Client: My target is a bacterial protein containing a ParE-like toxin domain, and this may be just one domain of it: MRHFASPSYWECYERLPENIRNIANKNFKLLKTNPSLPSLHLKKVKRYYSVRIGMKYRALGIGIKEGILWFWIGTHSEYDKIISQIG

My starting design is a nanobody: QVKLEESGGGSVQAGGSLRLSCAASGHTSLILAMGWFRQVPGKEREGVARIVILTDRKWYADSVRDRFTISQDNAKNTVYLQMNSLKLEDTAIYYCTLEAILSEDEPELEIVWGQGTQVTVSS

The predicted pose of the binder on its target:
């Protein structure tokens, strides 16, 4: 399974605290090498995928033919609002 | 087929203001971001302003920060660029951009570009 990140993902990513960016980098490295790791909490909600980035952050992706396109990263509270709007 | 309908360009004296509009029409599954690039002929295209639709988070190039404001009307899938205190160096073709997933059946990231709107700032 391949993983891609959209321009909007990177824009959100650049606004994260540095420690959270480091966790995101680590978790996406793990997604590429061992996507089934339980610590990633990779979940599917309808056509969307989410992963945990530390305790208070999440990333959102959408399934595409080639894999998962990650389009957003941010706080858990923002995630809840977004998923209620698009889920 | 998605289209970007751009408006609001034209000529203005330095120090003046213009407001660009860009509306996305057609079928989209999920709009992620919209924004503006500009290009002076013969030079590289540069980003001007961008808004992440889902969170209303905004980004501006350093050269326009504090003079330009990007905003959205989600009900109309429309973004606006308010350009104040315009300078000669703001003269360019301004392109609206859309980052979206257009189809639910075959989801795929699409970057859609408008046809471009001329903005000319004169002394």
């Amino acid at each position: 399974m391949r993983h891609f990140a959209s321009p909007s993902y990177w824009e959100c990513y650049e606004r994260l605290p540095e420690n959270i960016r480091n966790i995101a980098n680590k978790n996406f490295k793990l997604l590429k090498t061992n996507p089934s790791l339980p610590s990633l909490h990779l979940k599917k909600v309808k056509r969307y995928y989410s992963v945990r980035i530390g305790m208070k952050y999440r990333a959102l992706g959408i399934g595409i033919k080639e894999g998962i396109l990650w389009f957003w990263i941010g706080t858990h509270s923002e995630y809840d609002k977004i998923i209620s709007q698009i889920g | 087929q998605v289209k970007l309908e751009e408006s609001g360009g034209g000529s203005v004296q330095a120090g003046g203001s213009l407001r660009l509009s860009c509306a996305a029409s057609g079928h989209t599954s999920l709009i992620l971001a919209m924004g503006w690039f500009r290009q002076v002929p013969g030079k590289e295209r540069e980003g001007v302003a961008r808004i992440v639709i889902l969170t209303d988070r905004k980004w501006y190039a350093d050269s326009v920060r504090d003079r330009f404001t990007i905003s959205q009307d989600n009900a109309k899938n429309t973004v606006y660029l308010q350009m104040n205190s315009l300078k000669l160096e703001d003269t360019a073709i301004y392109y609206c951009t859309l980052e979206a997933i257009l189809s639910e059946d075959e989801p795929e990231l699409e970057i859609v570009w408008g046809q471009g709107t001329q903005v000319t700032v004169s002394s």

Where does it sit?

Consultant: On a site that spans helices (P7, S8, E11, C12, R15, E78, I82), strands (Y48, I62, L69, F71, W72) and loops (S6, R47, I64, K65, I86) of the target. Numbering is sequential along each chain, with no antibody scheme. Every structure and effect on binding here is computed by structure prediction, not measured.

Client: The first trial is I101V, in CDR3. How does it fare?

Consultant: It is predicted to be deleterious. Valine still meets target I62, but with one carbon fewer it probably fills the space less well.

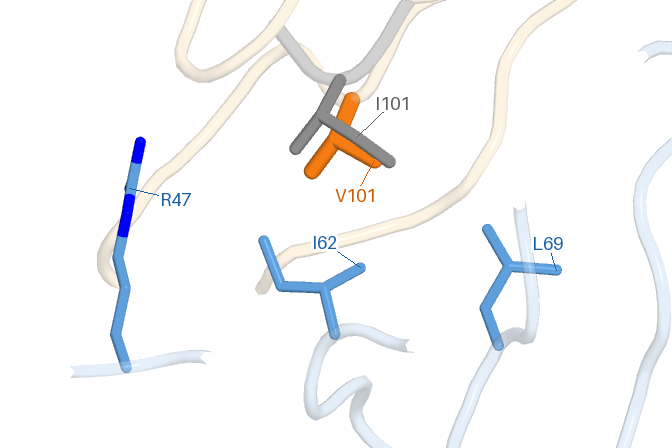
I101V near target R47, I62 and L69, with the old side chain gray, the new one orange and target residues blue. Dashes in these pictures mark polar contacts in a single prediction; the text follows the consensus of the predictions, so the two can differ.

Client: And R50P, in CDR2?

Consultant: Predicted affinity falls. Proline touches target E11 but cannot keep arginine's salt bridge to it, and binder K58 loses its backbone hydrogen bond to target R15. Both the missing charge and proline's backbone constraint may contribute.

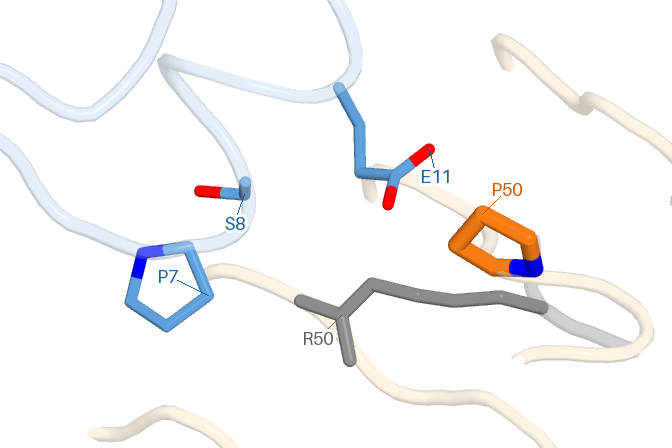
R50P beside target P7, S8 and E11.

Client: What about R50K/L54Y/K58T, all in CDR2?

Consultant: The modelled interface deteriorates sharply, and no reliable complex emerges. The edits disturb the salt bridge to target E11, the leucine against F71 and I82, and the residue bonded to R15, but I cannot apportion the blame.

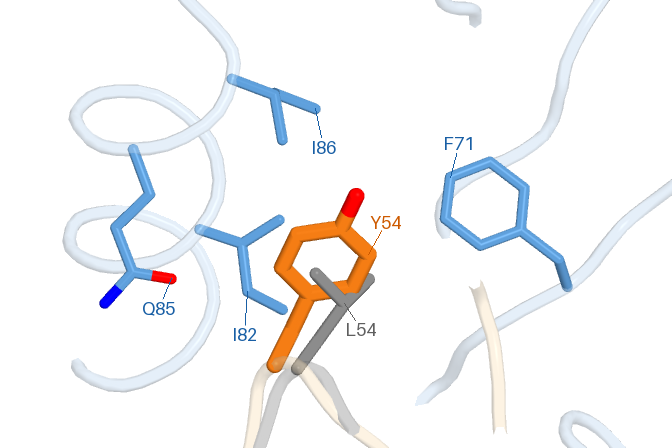
L54Y among target F71, I82, Q85 and I86.

Client: What does R57T do in the same loop?

Consultant: It is predicted to be advantageous, giving a new best design so far. Arginine's salt bridge to target E78 gives way to a hydrogen bond and close contact with W72, while binder L30 moves from target F71 to R47 and I62. A short polar side chain may let the loop settle better.

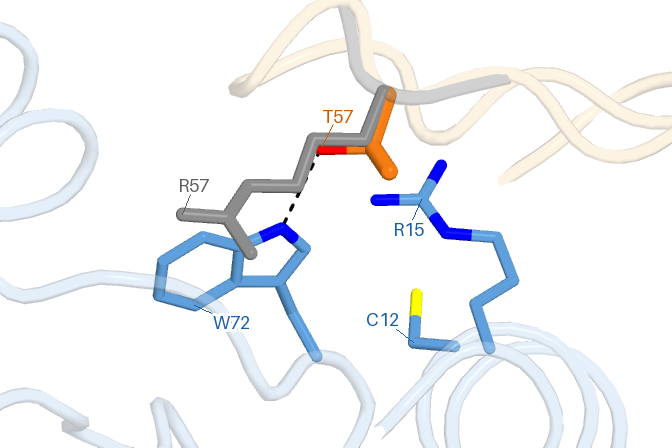
R57T near target C12, R15 and W72, with the old binder laid onto the new pose.

Client: With R57T in place, how is L32V in CDR1?

Consultant: It is predicted to be damaging. Valine still touches target F71, but binder L30 loses contact with target R47. Leucine's longer reach probably suits the aromatic ring better.

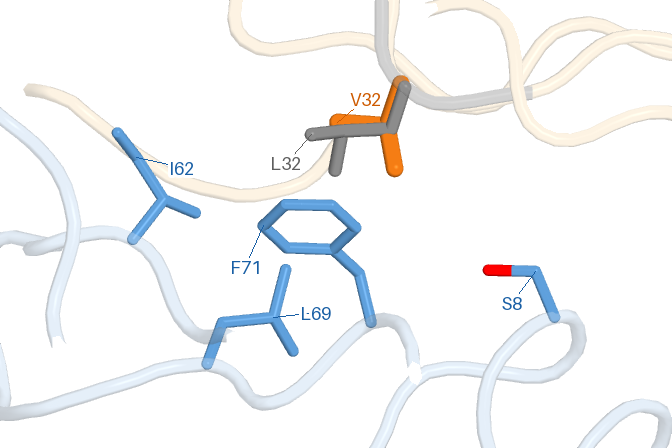
L32V facing target S8, I62, L69 and F71.

Client: And E106Y, in CDR3?

Consultant: That is predicted to be neutral, and is not kept. Tyrosine lies against target K65 as glutamate does, but without the salt bridge, so that charge pair appears dispensable.

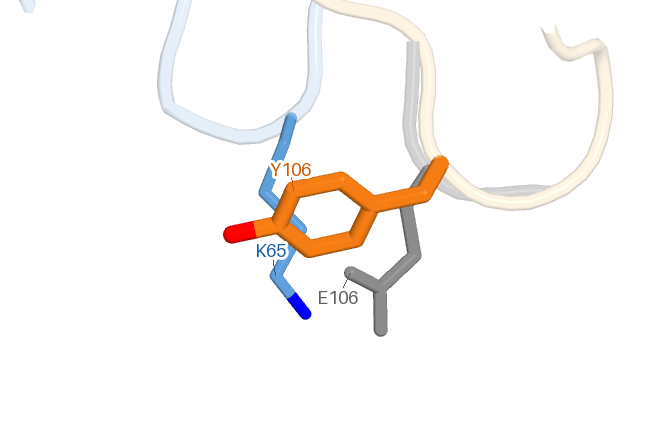
E106Y next to target K65.

Client: Suppose it comes as part of S29E/E106Y/P107Y?

Consultant: Then predicted affinity falls. In CDR1, E29 exchanges serine's hydrogen bonds to target R47 for a salt bridge, and neighbouring L30 loses R47. Binder Y107 adds a hydrogen bond to R47, while Y106 only grazes target K65. Attractive individual contacts need not add up to a better interface.

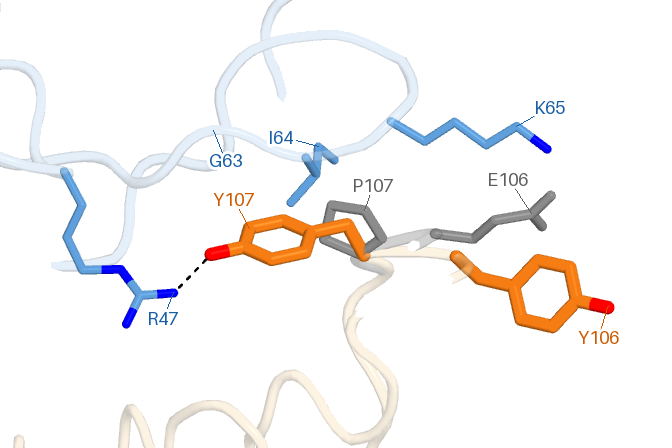
P107Y and E106Y with target R47, G63, I64 and K65.

Client: What happens with L32E/T57D/E106D?

Consultant: The set is predicted to be severely deleterious, with no dependable placement of the binder. Carboxylates replace the side chains facing target F71 and W72. Burying charge against those rings is a plausible cost, though no edit is isolated.

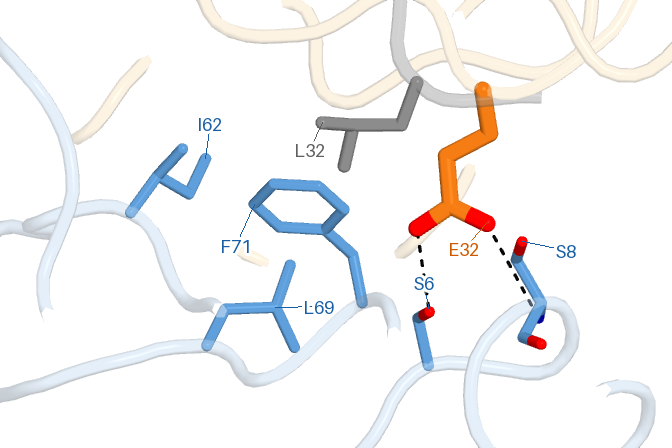
L32E near target S6, S8, I62, L69 and F71.

Client: And T55D/E106L/P107F?

Consultant: The modelled interface deteriorates. In CDR2, D55 keeps threonine's hydrogen bond to target W72, but loses the contact with I82 and lies near the like charge of E78. In CDR3, the salt bridge and backbone hydrogen bond to target K65 both go. Any of these could matter.

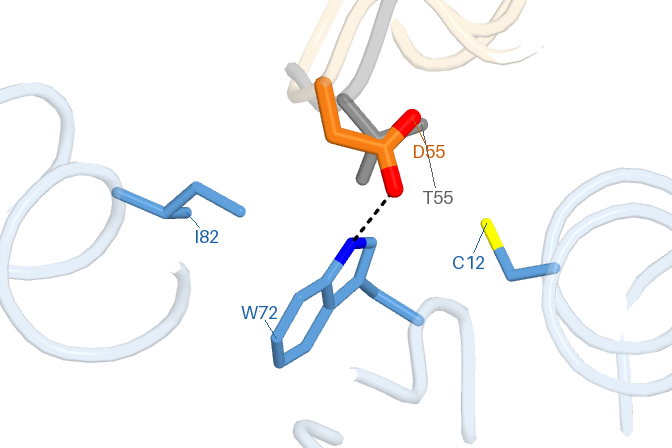
T55D near target C12, W72 and I82, with the old binder laid onto the new pose.

Client: How about V52L/L102I/E108K?

Consultant: Predicted affinity rises, and this becomes the best design so far. Binder residue 52, in CDR2, shifts from target F71 and W72 to S8, while binder L30 moves onto target F71 and I86. Neither I102 nor K108 makes a lasting contact. The gain may come from repacking, but belongs to the three edits together.

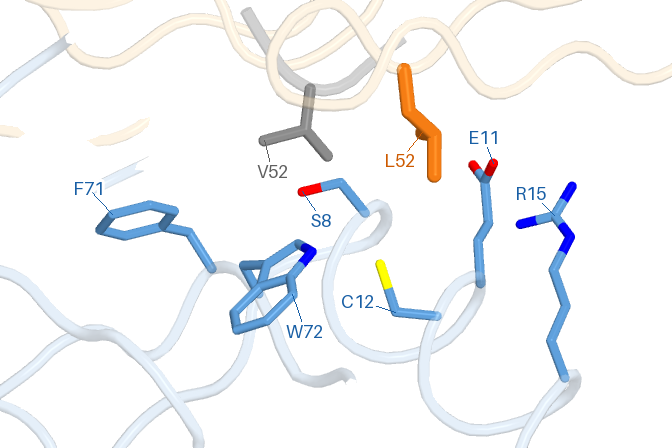
V52L amid target S8, E11, C12, R15, F71 and W72.

Client: On that design, what does K58T do alone?

Consultant: It is predicted to be tolerated, with no gain, so lysine stays. Lysine only brushes target R15 here, while T58 bonds to it through the backbone, which needs no particular side chain.

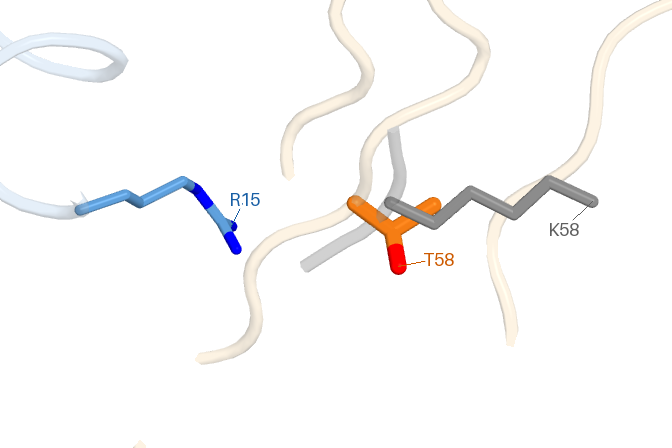
K58T beside target R15.

Client: And L109I, in CDR3?

Consultant: It is predicted to be deleterious. Both isomers touch target S6 and L69, so the contacts don't explain it. Isoleucine's branch near the backbone may fit less comfortably.

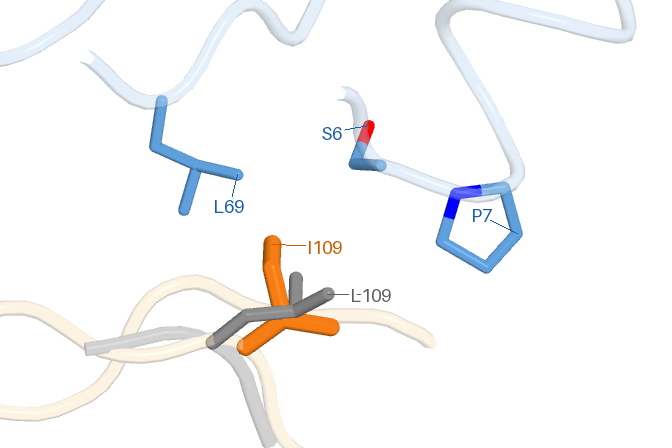
L109I with target S6, P7 and L69.

Client: What about P107Y by itself?

Consultant: The modelled interface holds steady, and the edit is not kept. Tyrosine retains proline's contact with target I62 and also reaches R47. There is apparently room for a ring, without a clear benefit.

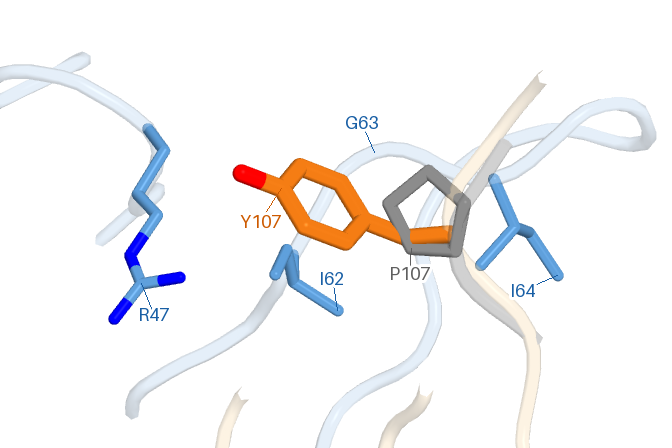
P107Y alongside target R47, I62, G63 and I64.

Client: And S29F/E104T/E106Y?

Consultant: These are predicted to be neutral, so they are set aside. Binder F29 trades a hydrogen bond to target R47 for contact with R47, Y48 and I62, perhaps an even exchange. Binder residues 104 and 106 contribute little contact before or after.

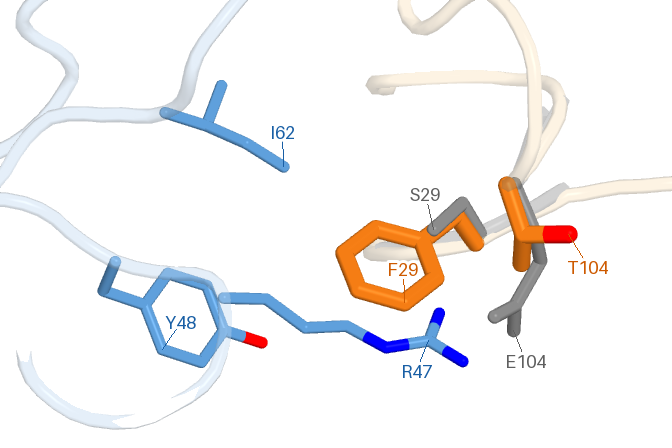
S29F and E104T near target R47, Y48 and I62.

Client: How does K58E/W59Y/P107N compare?

Consultant: Predicted affinity is about level, and nothing carries forward. Binder Y59 engages target E11 and R15, N107 hydrogen-bonds to the backbone of target G63, and E58 stays at the fringe of R15. The new polar bonds may merely replace bonds to water.

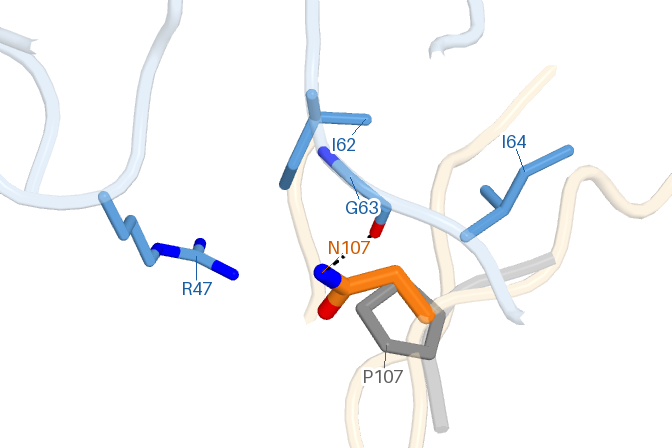
P107N near target R47, I62, G63 and I64.

Client: What of L54F/T55P/E99Q?

Consultant: They are predicted to be highly damaging. Binder F54 leaves target F71 for I86 while keeping I82, and P55 loses I82. In CDR3, Q99 keeps contact with target P7 but loses glutamate's hydrogen bonds to S6 and S8. Two parts of the interface weaken together, so the cause is unresolved.

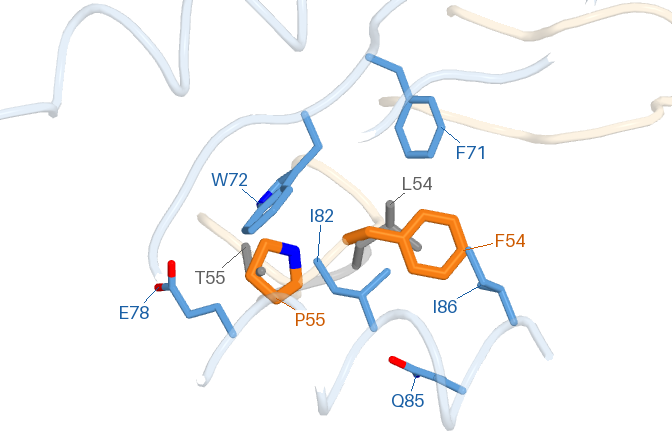
L54F and T55P with target F71, W72, E78, I82 and I86.

Client: And D105G/E106Y/P107Y, all in CDR3?

Consultant: The modelled interface improves, making this the best design so far. Binder Y106 rests against target K65, and Y107 lies on R47 and I62, hydrogen-bonding to R47 as binder S29 loses its side-chain bond there. G105 has no steady contact. Each tyrosine alone is predicted to be neutral in its own trial, so glycine may help the loop seat both, but that is an inference.

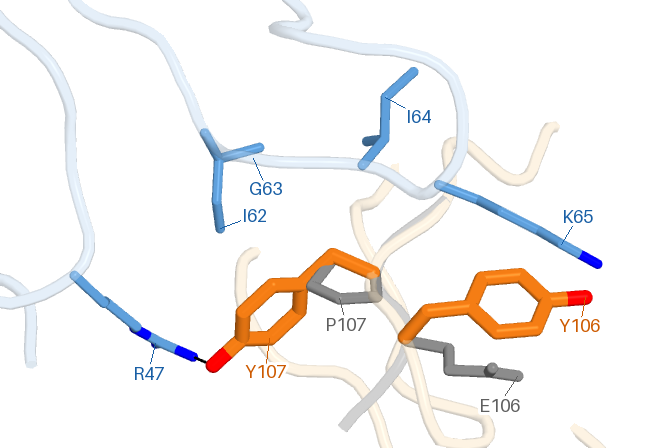
P107Y and E106Y beside target R47, I62, G63, I64 and K65.

Client: From there, what does L54M/T55V/I111V do?

Consultant: Predicted affinity falls steeply. Binder M54 keeps target F71 but swaps I82 for Y48, V55 touches F71 and I82, and V111 loses a faint contact with target P7. CDR2 seems to shift, though the contacts hardly account for so large a drop.

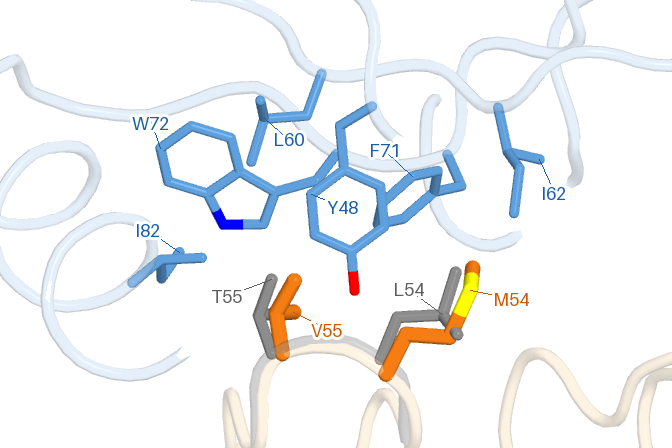
L54M and T55V near target Y48, F71, W72 and I82, with the old binder laid onto the new pose.

Client: And L32K/R50S/L109D?

Consultant: The modelled interface deteriorates drastically, leaving no trustworthy binding mode. Charges replace the leucines against target F71 and L69, and serine cannot form the salt bridge to E11. All are plausible causes.

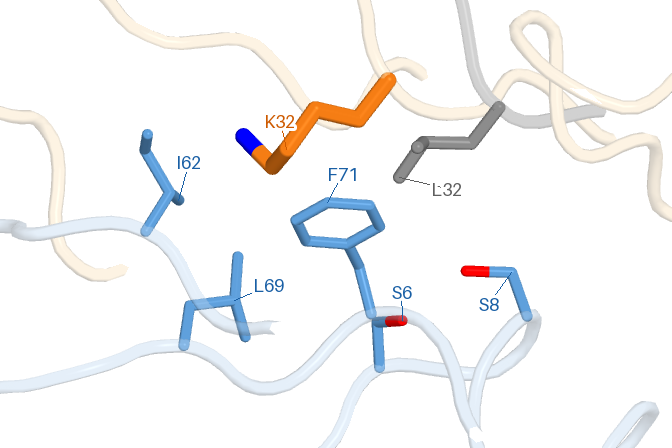
L32K facing target S6, S8, I62, L69 and F71.

Client: Which design is best overall?

Consultant: The one carrying V52L/R57T/L102I/D105G/E106Y/P107Y/E108K. Its interface is confidently modelled, and it is predicted to bind far better than the start: QVKLEESGGGSVQAGGSLRLSCAASGHTSLILAMGWFRQVPGKEREGVARILILTDTKWYADSVRDRFTISQDNAKNTVYLQMNSLKLEDTAIYYCTLEAIISEGYYKLEIVWGQGTQVTVSS

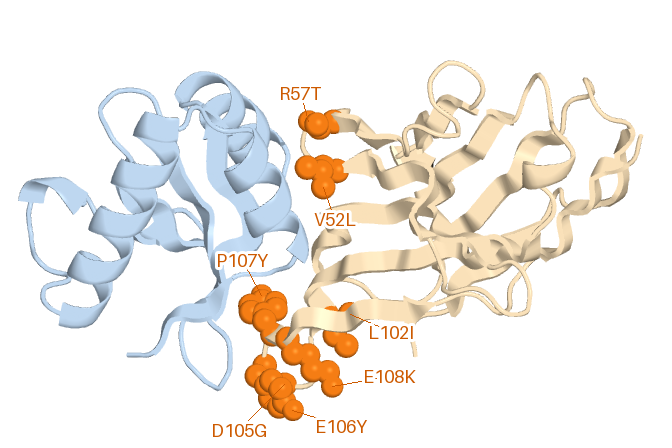
The final complex, with the target pale blue, the binder pale orange and side chains that differ from the start as orange spheres.

Client: So what does this target want from a binder?

Consultant: The predictions favor aliphatic side chains over its hydrophobic surface: binder L30, L32 and L54 around target F71, I101 against I62 and F71, and L109 against L69. Shape matters, since even conservative edits at 32, 101 and 109 lower predicted affinity.

Around that core they favor binder R50 paired with target E11, E99 hydrogen-bonded to S6 and S8, T55 against I82, and threonine over arginine at 57, where it ends up against target R15. L52 near target S8 and E11 is favored within its set of edits, as are tyrosines at 106 and 107, facing target K65 and R47, alongside G105. Binder positions 29, 58 and 59 look more permissive.

They disfavor shortening the core side chains and proline at 50. Charges at 32 or 109 and replacements at 54, 55 or 99 also look best avoided, though that evidence comes only from combined edits.